# Editing a minibinder against a Haloarchaeobius DUF371 protein

The target is a DUF371 domain-containing protein from Haloarchaeobius, and the sequence used here may be a single domain of it.

Target sequence: MKEVIHARGHENVSAEHTSTFEVTTDDYLTPAGDCILAVDADRSPADFDPAFVEACQTQGARITFTIEAGGYSDSVTGLGHPSLEVTSDRSMVGRTSDYVDDRTIMLAAPHAAEGFDRDLVAALAEGAEATVTLEVDA

The site is made mostly of loops and is approached by helices 2 and 3 of a 70-residue minibinder.

Starting binder: RKSLKEQVEELAKKLEENGGKFEEEQMDKFNRVRNAVVHKYLSDEEVKELKKLEIKDQIKVLLKVLKENN

One part of the site runs from target Y28 to D34, with N12 nearby, and meets the later part of binder helix 2 along with helix 3. The other holds target R95, on a strand, and the loop residues S97, Y99, D101 and R103, which face the earlier part of helix 2.

All structures and outcomes here are computed predictions, and none has been tested experimentally. Each design edits the template, meaning the best binder so far, and is compared with it.

## N31F/N35Q

The calculation strongly favors N31F/N35Q. Binder N31 only grazes target H17, whereas the broad ring of F31 packs against it. Binder N35 rests on target A32; Q35, one methylene longer, packs on target Y28 and hydrogen bonds to T30 and the backbone of G33. Both the aromatic surface and the longer reach plausibly help, though their shares cannot be separated. This design becomes the template.

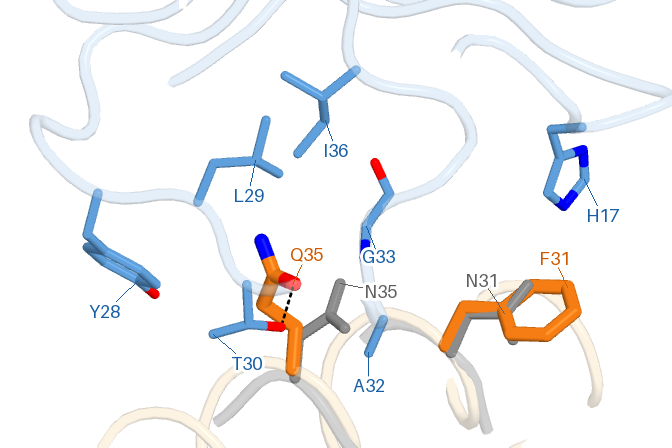
Binder N31F and N35Q near target H17, Y28, T30 and G33, with old side chains gray, new ones orange and target residues blue. Here and below, any dashes link polar atoms that lie close in one sampled model; the text counts only contacts that most of the models share.

## Q35T/D44S

Q35T/D44S is strongly disfavored, and no reliable binding pose emerges. Threonine is probably too short to replace the hydrogen bonds from binder Q35 to target T30 and G33. Serine likewise shortens binder D44, which hydrogen bonds to target N12 and packs on P31. Either change could be responsible.

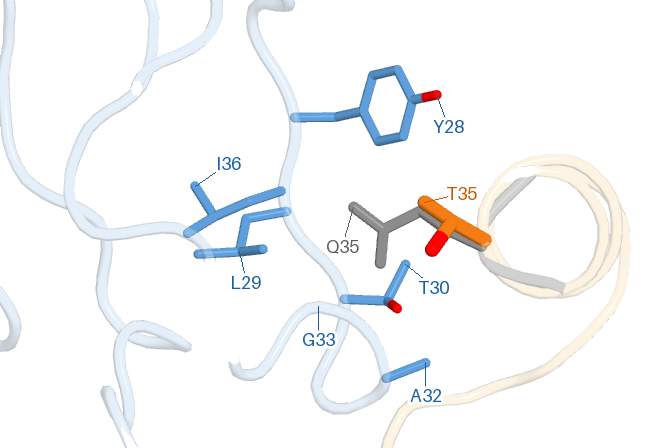
Binder Q35T, laid onto the template's pose, near target Y28, T30 and G33.

## F31N/Q35V

With F31N/Q35V, the design is heavily disfavored and cannot be placed with confidence. Returning binder position 31 to asparagine removes the ring that lies on target H17. Valine at binder position 35 has no polar group to offer target T30 or G33, and its branching suits a helix less well than glutamine does.

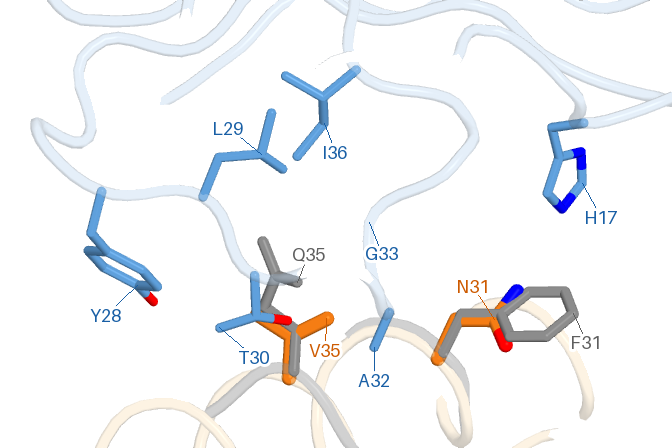
Binder F31N and Q35V, overlaid on the template's pose, with target H17, Y28, T30 and G33.

## E24N/E25V/R34A

The calculation strongly disfavors E24N/E25V/R34A, leaving the pose uncertain. In the template, binder E24 hydrogen bonds to target S97, E24 and E25 both pack on target Y99, and binder R34 hydrogen bonds to the backbone of target A32. All three replacements are shorter, so both parts of the site may lose their grip together.

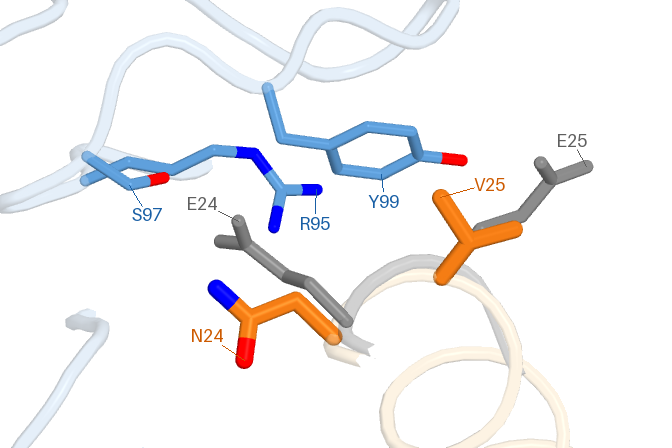
Binder E24N and E25V, laid onto the template's pose, beside target R95, S97 and Y99.

## E24D/D44N

E24D/D44N is disfavored by a wide margin. Binder D24 keeps its charge and still packs on target Y99, but the hydrogen bond to S97 is gone. Binder D28 also comes off Y99, while Q35 picks up target L29. Binder N44 preserves the aspartate's contacts with target N12 and P31 without placing a negative charge near E11. The contacts therefore point toward the shortening at position 24 as the likelier cost.

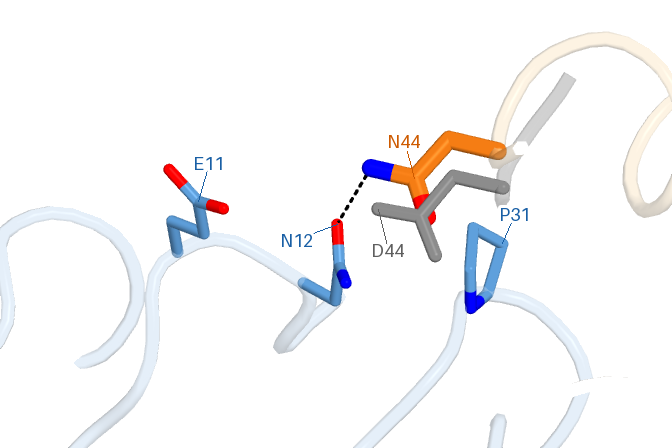
Binder D44N with target E11, N12 and P31.

## R34K/K48T/K51R

R34K/K48T/K51R is disfavored, though less severely than the preceding designs. Binder K34 loses the arginine's hydrogen bond to the backbone of target A32, and T48 only skims target P31, where the lysine packs. Binder R51 keeps the salt bridge to target D34 but drops the hydrogen bond to the P31 backbone. New packing of binder F31 on target A32, G33 and C35 apparently does not compensate. Conserving charge need not conserve backbone recognition.

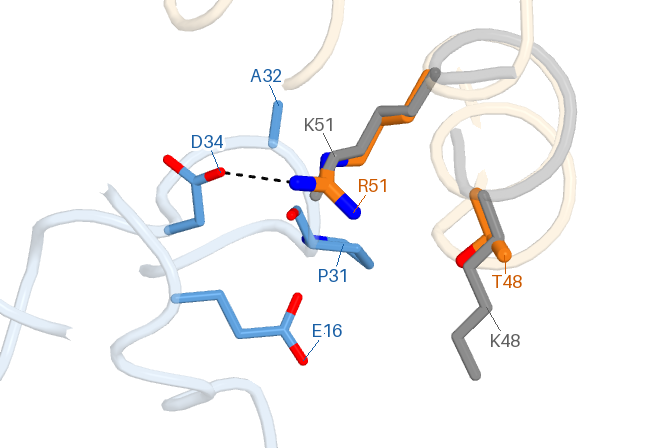
Binder K48T and K51R beside target P31, A32 and D34.

## E25M/D28N

For E25M/D28N, the calculation is strongly unfavorable and gives no dependable pose. Binder D28 forms salt bridges with target R95 and R103, which a neutral asparagine cannot make. Relief from the nearby negative charge of target D101 seems not to offset that. Methionine could in principle pack on target Y99 as binder E25 does, but its effect is not isolated.

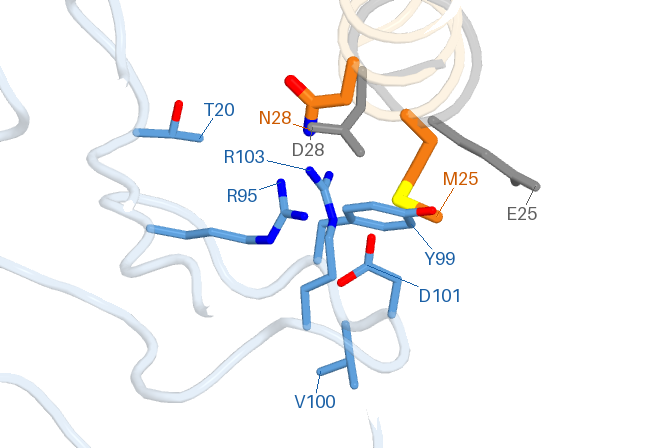
Binder E25M and D28N, overlaid on the template's pose, near target R95, Y99, D101 and R103.

## E24I/D44M/V47F

E24I/D44M/V47F is strongly disfavored, and the binder is modelled in a different pose. Binder I24 now packs on target R62, T77, G78 and L79, away from the glutamate's partners S97 and Y99. Binder M44 and F47 make no stable contact, whereas D44 and V47 sit against target P31. Trading polar groups for hydrophobic bulk may remove the features that hold the original orientation.

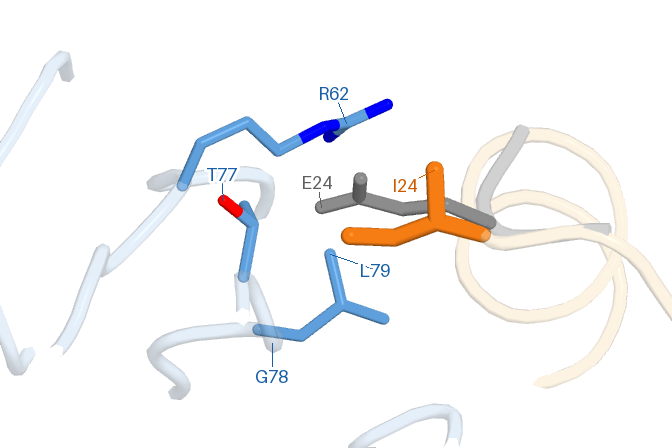
Binder E24I, with the old binder laid onto the new pose, near target R62, T77, G78 and L79.

## E24D/E25K/H39F

The calculation weighs heavily against E24D/E25K/H39F and settles on no clear pose. Binder position 24 is again shortened, which earlier accompanied loss of the bond to target S97. Lysine reverses the charge at binder position 25, next to target Y99 in an arginine-bearing patch. Phenylalanine keeps a ring where binder H39 packs on target Y28, but lacks its polar nitrogens.

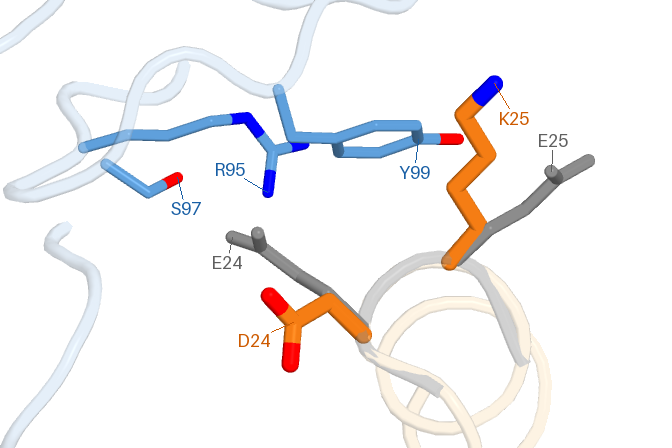
Binder E24D and E25K, laid onto the template's pose, with target R95, S97 and Y99.

## Q35D/H39N

Q35D/H39N is also strongly disfavored, with no trustworthy pose. Binder Q35 and H39 both pack on target Y28, and both replacements are smaller. Aspartate also lacks glutamine's ability to donate a side-chain hydrogen bond, so it is probably a poor match for the loop at target T30 and G33.

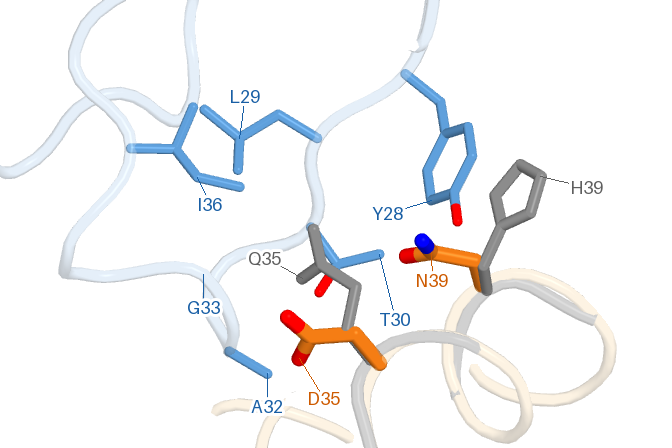
Binder Q35D and H39N, overlaid on the template's pose, near target Y28, T30 and G33.

## A36I/V38S/D44N

A36I/V38S/D44N is favored by the calculation. Binder N44 keeps the hydrogen bond to target N12 and the packing on P31 while removing the like-charge pairing with E11. Binder S38 packs on target T30 as the valine does. Binder I36 only brushes target Y28 and R90, little more than the alanine manages, and binder K51 stops packing on target A32.

Charge relief is the most visible explanation, but no design tests D44N alone. Its presence here does strengthen the suspicion that E24D is the costly half of E24D/D44N. All three edits pass into the template.

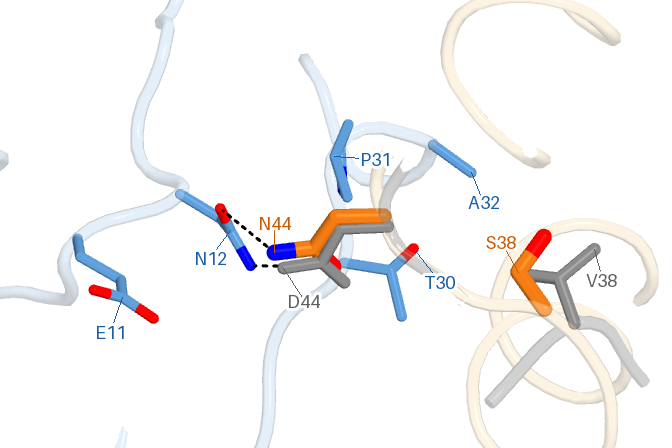
Binder V38S and D44N with target E11, N12, T30 and P31.

## E24K/R32L/Q35A

Against the updated template, E24K/R32L/Q35A is strongly disfavored and has no well-defined pose. Alanine removes the amide through which binder Q35 holds target T30 and G33. Lysine reverses the charge of binder E24, the partner of target S97. Binder R32 packs on target R103 despite their like charges; leucine would remove that repulsion, but any benefit is hidden by the other edits.

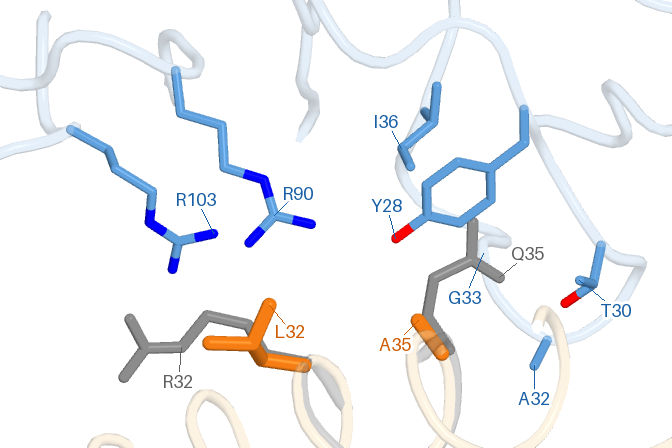
Binder R32L and Q35A, laid onto the template's pose, near target Y28, T30, G33, R90 and R103.

## F31Y/K51E

The calculation strongly disfavors F31Y/K51E. Binder Y31 still packs on target H17, as the phenylalanine does. Binder E51 rests on target A32 but loses the lysine's salt bridge to D34 and hydrogen bond to the P31 backbone. A carboxylate can neither pair with aspartate nor donate to a carbonyl, making the charge reversal a plausible cause, although the tyrosine may contribute.

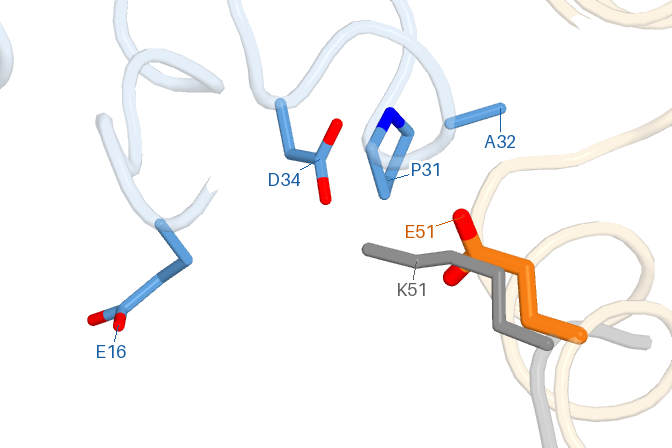
Binder K51E beside target P31, A32 and D34.

## E24S/F31Y

E24S/F31Y is disfavored by a large margin. Binder S24 stays against target Y99 but lacks the glutamate's hydrogen bond to S97, presumably for want of reach. Binder Y31 again packs on target H17. Both designs containing F31Y fare badly, so its hydroxyl may carry a cost that the contacts do not explain.

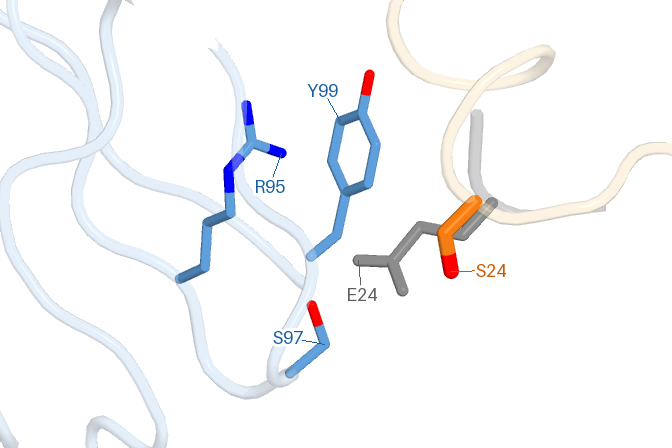
Binder E24S with target R95, S97 and Y99.

## E24Q/I36L

With E24Q/I36L, the design is again strongly disfavored. Binder Q24 matches glutamate in length and packs on target Y99, yet it too loses the S97 hydrogen bond, suggesting that the carboxylate matters as well as reach.

Binder L36 packs on target Y28, which the isoleucine only grazes, and binder Q35 gains target L29. However, binder E25 and D28 leave target Y99, binder F31 leaves target H17, and binder R32 presses against the like-charged target R90. Either edit could drive this rearrangement along helix 2.

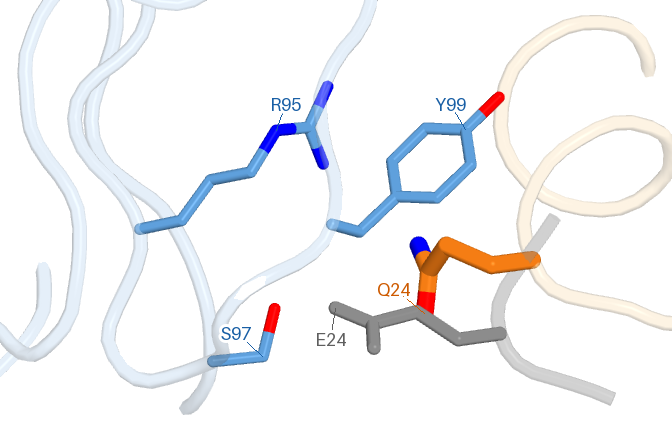
Binder E24Q beside target R95, S97 and Y99.

## E24P/R32A/H39F

The calculation comes out strongly against E24P/R32A/H39F, with no convincing pose. Proline cannot reproduce binder E24's hydrogen bond to target S97 and may disturb helix 2. Alanine gives up the surface that binder R32 lays on target R103. H39F again changes the ring facing target Y28, but with other edits present its own effect remains unknown.

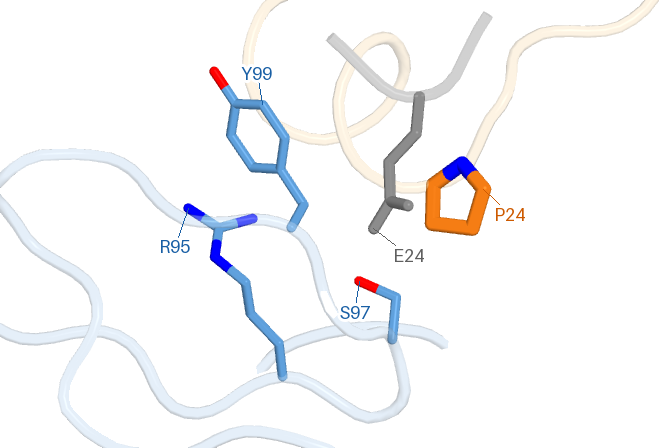
Binder E24P near target R95, S97 and Y99.

## R34E/N44G

R34E/N44G is strongly disfavored, and the binder's placement is unresolved. Binder R34 packs on target A32 and hydrogen bonds to its backbone; glutamate cannot act as the donor and may be repelled by target D34. Glycine removes the side chain with which binder N44 meets target N12 and P31, and could also loosen helix 3.

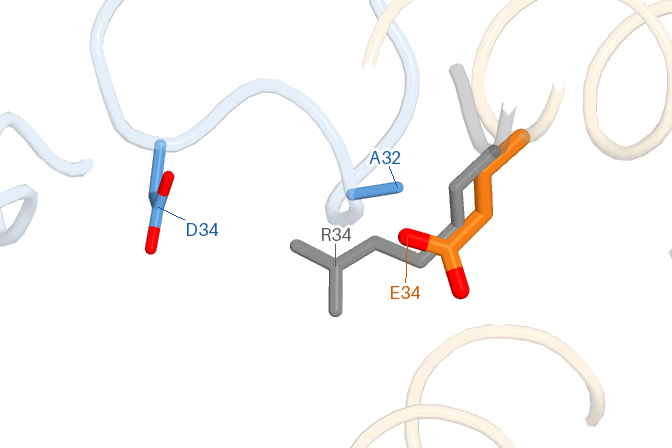
Binder R34E with target A32 and D34.

## The resulting binder

The best design overall carries N31F/N35Q/A36I/V38S/D44N. The calculation strongly favors it over the starting binder and predicts its interface with confidence.

Final binder: RKSLKEQVEELAKKLEENGGKFEEEQMDKFFRVRQIVSHKYLSNEEVKELKKLEIKDQIKVLLKVLKENN

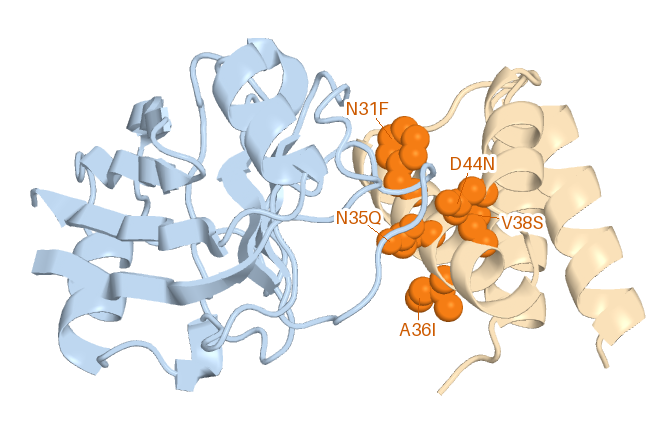
The final complex, with the target pale blue, the binder pale orange and side chains that differ from the start as orange spheres.

## What this target wants

Every design changes several residues together, so preferences at single positions are inferences. Early in helix 2, the predictions favor acidic side chains: binder E24 reaching target S97, E25 lying on Y99, and D28 pairing with R95 and R103. Every design that replaces E24 is strongly disfavored, even with aspartate or glutamine.

Further along, they favor binder F31 against target H17 and the long, neutral amide of Q35 at target Y28, T30 and G33. Binder R34 supplies a hydrogen bond to the target A32 backbone, while a small S38 suffices at target T30 and H39 covers target Y28.

On helix 3, the favored arrangement has a neutral amide at binder position 44, bonding to target N12 without repelling E11. Binder V47 and K48 pack around target P31, and binder K51 links the P31 backbone to target D34.

The predictions argue against shortening binder Q35, neutralizing D28, reversing the charge of R34 or K51, or exchanging polar contacts for hydrophobic bulk. On this loop-rich site, they favor side chains with the length and hydrogen-bonding groups to meet particular target atoms, including those of the backbone.